# Designing a minibinder against PhoU

The target is the phosphate-specific transport system accessory protein PhoU, from Lactobacillales.

Target sequence: MLRAQFEEELEKLHNQFYAMGTEVLAQINKTVRAFVSHDRELAQEVIAGDEAVNNYELKLEKKSLEIIALQQPVANDLRTVITVLKASSDVERMGDHAQSIAQATIRMKGETRLKDVEEEISKMGRLVKHMVEDTMLAYIKGDEEKAREIAASDTKVDEMYEAIQALTIEQIKEQPEAIVAGKDYFQVLTYLERIGDYATNICEWVVFLKTGKIIEL

Starting minibinder sequence: MEEIVKEIREKVKELKELQEEYDETKDIDSEEAEKIEAKIFKVHDDIGDLLKELVIEYRKEKAAQ

All structures and binding outcomes here are computed predictions rather than measurements.

1. K26R, in the binder's first helix, makes the modelled interaction stronger. The lysine has no stable partner, whereas the arginine forms salt bridges with target E92 and D96 and lies against target R93 despite their shared charge. Its broad guanidinium group probably suits this mix of acidic and basic neighbours. Nearby, binder D27 gains a salt bridge to R93, while the backbone of binder T25 loses its hydrogen bond to that residue. This candidate becomes the reference.

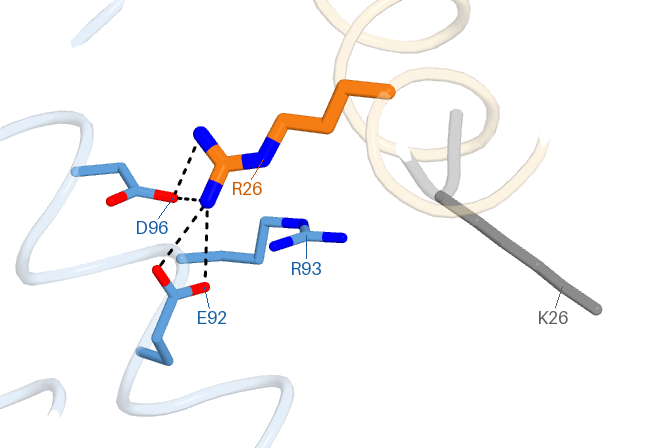
K26R beside target E92, R93 and D96, with the old side chain in gray, the new one in orange and the target's residues in blue. Only one of the repeated predictions is pictured each time, with dashes for its possible hydrogen bonds; the description keeps to bonds found in a majority of the models.

2. With E20G, L51I and R59E, the candidate scores far below the reference and is dropped. No reliable bound arrangement emerges, so we can only read the old contacts. E20 pairs with target R194, L51 in the second helix rests on target I172, I179 and F186, and R59 only grazes target P176. Glycine could loosen the first helix and isoleucine could fit the hydrophobic patch poorly, but the effects cannot be separated here.

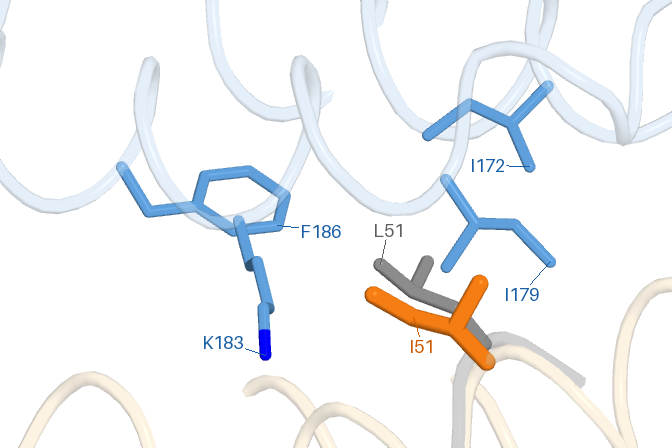
L51I near target I172, I179, K183 and F186, with the variant laid onto the earlier design's pose.

3. V12I, K16R and Y58W together leave the modelled interaction essentially unchanged, and the reference stays. I12 keeps the valine's contacts with target Q165 and F186, and W58 keeps the tyrosine's with target K173 and E174. R16 retains the salt bridge to target E193 and adds one to D197, but also comes close to the positive R194. Binder V5, I8 and R26 lose contacts, so gains and losses may cancel.

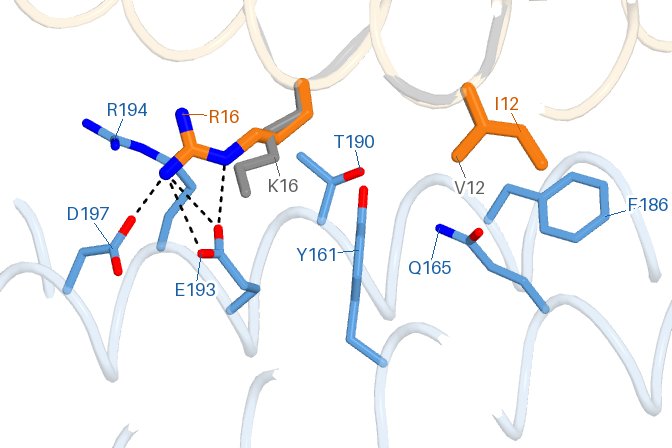
K16R and V12I with target Y161, Q165, F186, T190, E193, R194 and D197.

4. Combining V12A, L54Q and K62M makes the modelled interaction much weaker, so none is kept. Alanine still touches target F186 but no longer reaches Q165, and the neutral M62 gives up the lysine's salt bridge to target E174. Q54 stays against target K173 and adds a hydrogen bond to the backbone of I169, while binder K16 slips off target T190. Lost packing and lost charge pairing are both plausible causes.

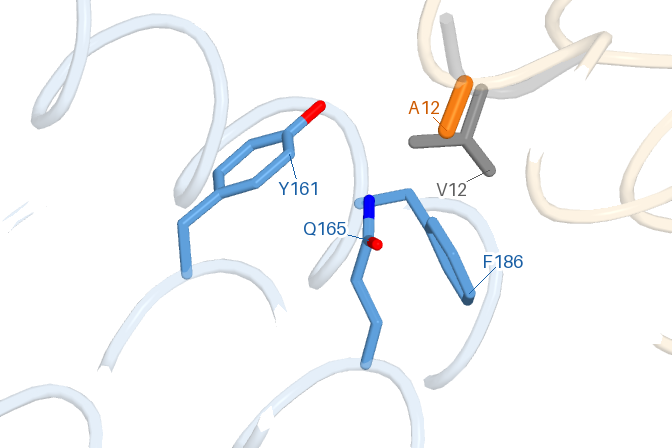
V12A with target Y161, Q165 and F186.

5. V12I on its own scores level with the reference and is not retained. The extra methyl group finds no new partner, and the residue still sits on target Q165 and F186. Binder Q19 picks up target Y191, while binder I8 loses F186 and R26 loses E92. Valine seems already large enough for this site.

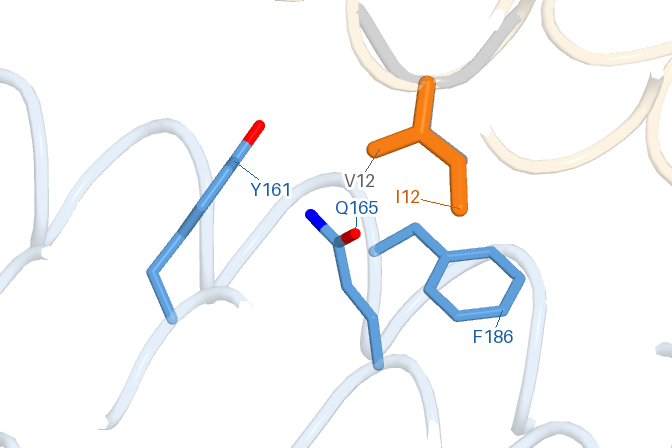
V12I with target Y161, Q165 and F186.

6. The candidate carrying Q19N, E20P and D27Y falls far below the reference and is set aside. The shorter N19 leaves target H97 and hardly reaches T190, P20 loses the salt bridge to target R194, and Y27 loses the one to R93. Binder K16 and D23 also shed contacts. Proline lacks the amide hydrogen needed within a helix, so it may distort this whole stretch, though it is not tested alone.

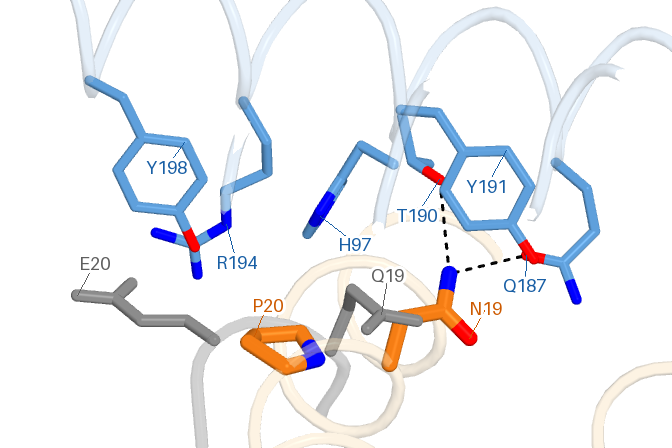
Q19N and E20P with target H97, Q187, T190, Y191, R194 and Y198.

7. L15K, D23Y and H44D give a much weaker modelled interaction, and the reference stands. In the reference, L15 lies against target Q187, H44 contacts target K183 and Q187, and D23 ties together target R93, H97, R194 and Y198. The candidate has no dependable placement to compare with this. A bulky ring in the aspartate's polar site is one likely problem, and new charges beside Q187 could be another.

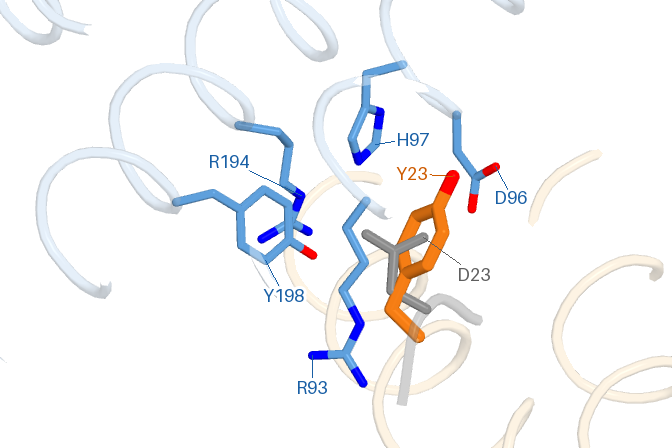
D23Y with target R93, D96, H97, R194 and Y198.

8. R26W scores below the reference, so the arginine stays. Tryptophan makes no lasting contact with the target: the salt bridges to E92 and D96 disappear, as does the packing on R93. Binder D23 also stops packing against R93. Since lysine fails to engage here too, the site appears to favor arginine's particular shape and charge over either bulk or positive charge alone.

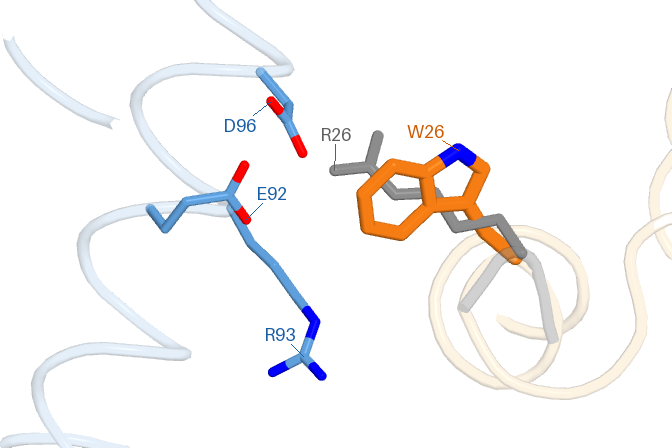
R26W with target E92, R93 and D96.

9. With L51V alone, the modelled interaction gets far weaker, and the mutation is discarded. The prediction no longer settles on a convincing complex. Leucine spans target I172, I179 and F186, and the shorter valine probably cannot fill that space. Isoleucine was part of the similarly poor candidate 2, which hints that branching close to the backbone is also unwelcome.

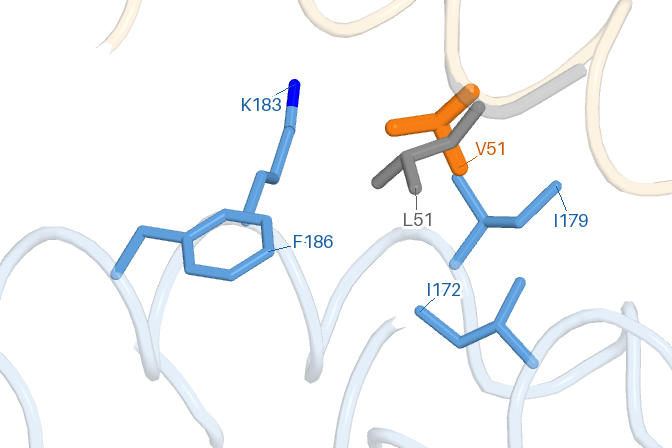
L51V near target I172, I179, K183 and F186, with the variant laid onto the earlier design's pose.

10. D23N puts the candidate far below the reference and is not carried forward. Asparagine is almost the same size as aspartate, yet it keeps only the hydrogen bond to target H97. The salt bridge to R194, the hydrogen bond to Y198 and the contacts with R93 all go. Binder V12 and Q19 lose packing as well, though Q19 gains target Y191. A compact negative charge between the two target arginines seems to hold this end of the interface in place.

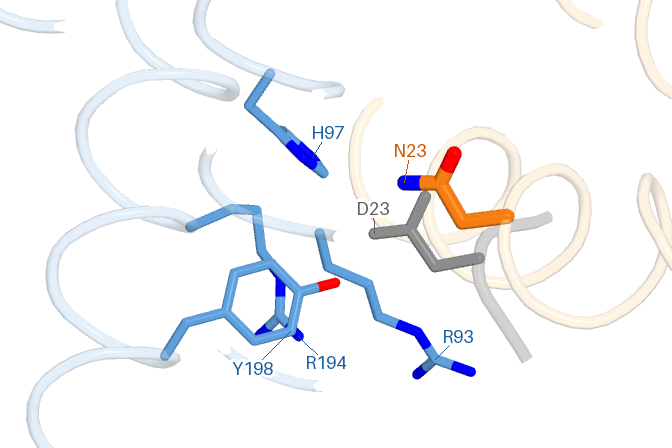
D23N with target R93, H97, R194 and Y198.

11. K16L weakens the modelled interaction sharply, and the lysine is retained. K16 lays its aliphatic stem along target T190 and E193 and ends in a salt bridge with E193. Leucine could supply some packing but no charge, and the candidate cannot be placed on the target with confidence. Arginine preserved that salt bridge in candidate 3, so a long, positive side chain is probably what matters.

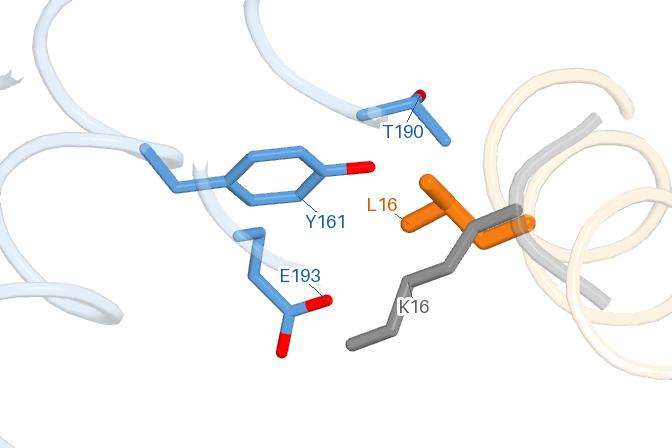
K16L near target Y161, T190 and E193, with the variant laid onto the earlier design's pose.

12. Reversing a charge with E20K makes no appreciable difference to the modelled interaction, so the reference is unchanged. Lysine still packs against target R194, although the salt bridge is gone, and binder R26 loses its link to target E92. The pairing at position 20 therefore looks dispensable, unlike the one D23 makes with the same arginine. A long side chain that preserves the helix may be enough.

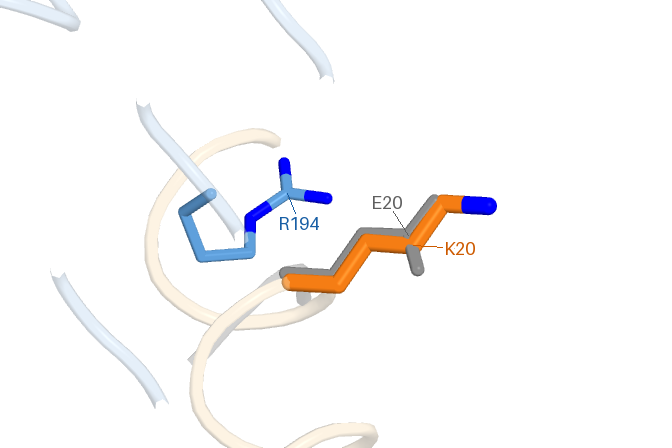
E20K with target R194.

13. K16R, Q19V and Y58W together score below the reference and are not adopted. R16 keeps its salt bridge to target E193 but leaves T190, and this time it does not pair with D197. V19 trades target H97 for Y191 while staying on T190, W58 reproduces the tyrosine's contacts, and binder I47 gains target K183. These modest shifts do not clearly explain the decline.

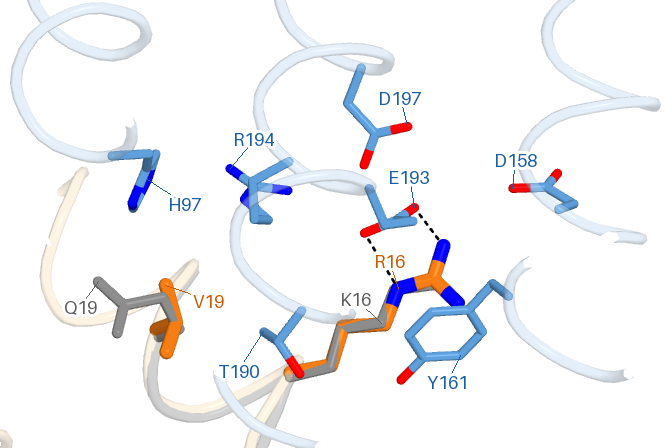
K16R and Q19V with target H97, D158, Y161, T190, E193, R194 and D197.

14. With Q19V, F41W and Y58W, the modelled interaction gets stronger. In the second helix, W41 reaches target R107, where phenylalanine had no persistent contact, and an indole is a good surface for an arginine to lie against. V19 again sits on target T190 and Y191, and W58 holds K173 and E174. Binder H44 exchanges its hydrogen bond to the backbone of target K183 for one to Q187 and gains packing on D184, while binder R26 lets go of target E92. Relative to candidate 13, this one both adds W41 and keeps K16, so either could account for the difference. All three mutations pass into the new reference.

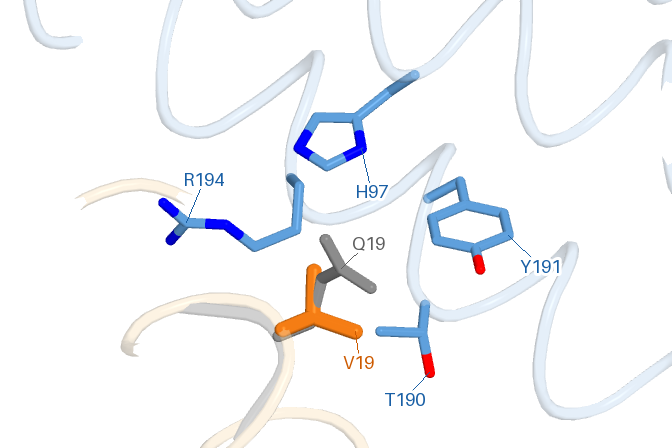
Q19V with target H97, T190, Y191 and R194.

15. V12L scores about the same as the new reference and is left out. Leucine touches target Q165 and F186 just as valine does. Binder V19 gains target R194, but binder V5, I8 and K16 lose packing on I169, F186 and T190, respectively. As with isoleucine, the extra bulk seems to be accommodated at the expense of neighbouring contacts.

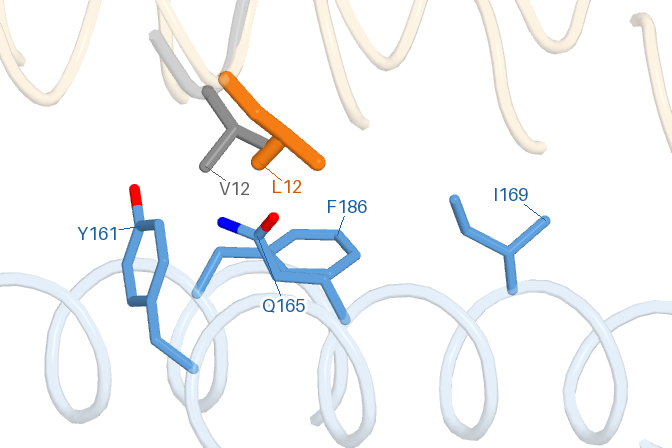
V12L with target Y161, Q165, I169 and F186.

16. The modelled interaction weakens with V5I, I40V and L54H, and the reference is kept. I5 only brushes target I169, on which the valine packs, and position 40 remains marginal to target Q187. H54 touches both I169 and K173 of the target, but binder M1 loses K173. Although binder L15 gains target F186, the packing around I169 and K173 may be disturbed, with no single mutation clearly responsible.

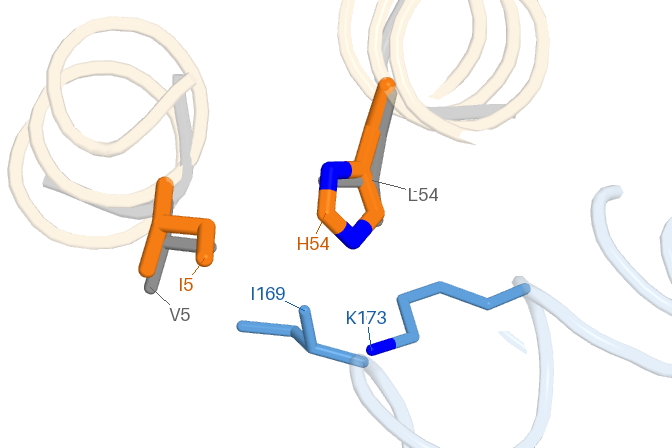
L54H and V5I with target I169 and K173.

17. L54Q by itself scores below the reference and is not taken up. Leucine packs on target K173, whereas glutamine finds no regular partner, and the hydrogen bond seen in candidate 4 does not recur. Binder M1, D45 and V55 also lose contacts, though V19 gains target R194. Every candidate with a polar residue here scores lower, which suggests that a nonpolar side chain better suits the stem of K173 and supports the surrounding packing.

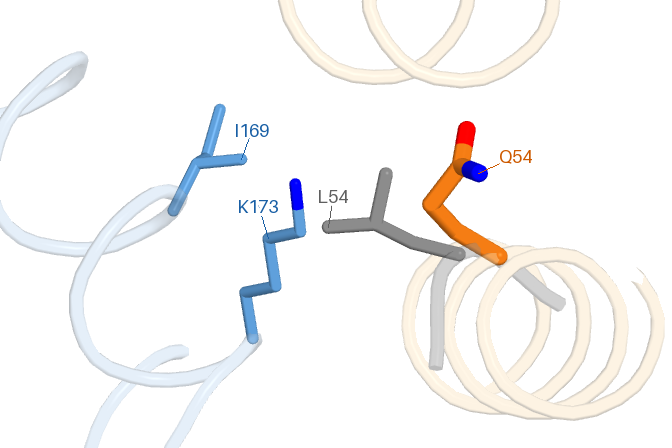
L54Q with target I169 and K173.

The best design overall is candidate 14, which carries Q19V, K26R, F41W and Y58W. It has a confidently predicted interface and a stronger modelled interaction than the starting design.

Final sequence: MEEIVKEIREKVKELKELVEEYDETRDIDSEEAEKIEAKIWKVHDDIGDLLKELVIEWRKEKAAQ

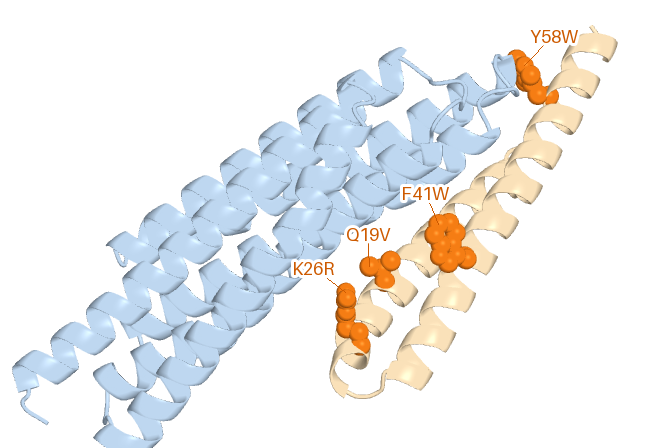
The whole final complex, with the target in pale blue, the binder in pale orange and the side chains that differ from the start as orange spheres.

Against PhoU, the predictions favor a binder that joins a hydrophobic patch to a few well-placed charges. Binder position 51 wants leucine for the surface formed by target I172, I179 and F186, and position 54 prefers leucine against target K173. Position 12 accepts valine, isoleucine or leucine on target Q165 and F186, with no gain from the larger two. Among the binder's charges, D23 should stay an aspartate amid target R93, H97, R194 and Y198. Position 16 needs a long, positive side chain for target E193, with lysine the safer choice, and position 26 does best with arginine beside target D96 and R93. The charge at position 20 matters much less.

Binder V19 on target T190 and Y191, W41 on R107 and W58 on K173 and E174 are favored as a set, with their individual contributions unresolved. The predictions argue most clearly against shortening L51, removing the charge from D23 or K16, putting glutamine at 54 or replacing R26 with tryptophan. Glycine or proline at position 20 is also best avoided, although that evidence comes only from combined mutations.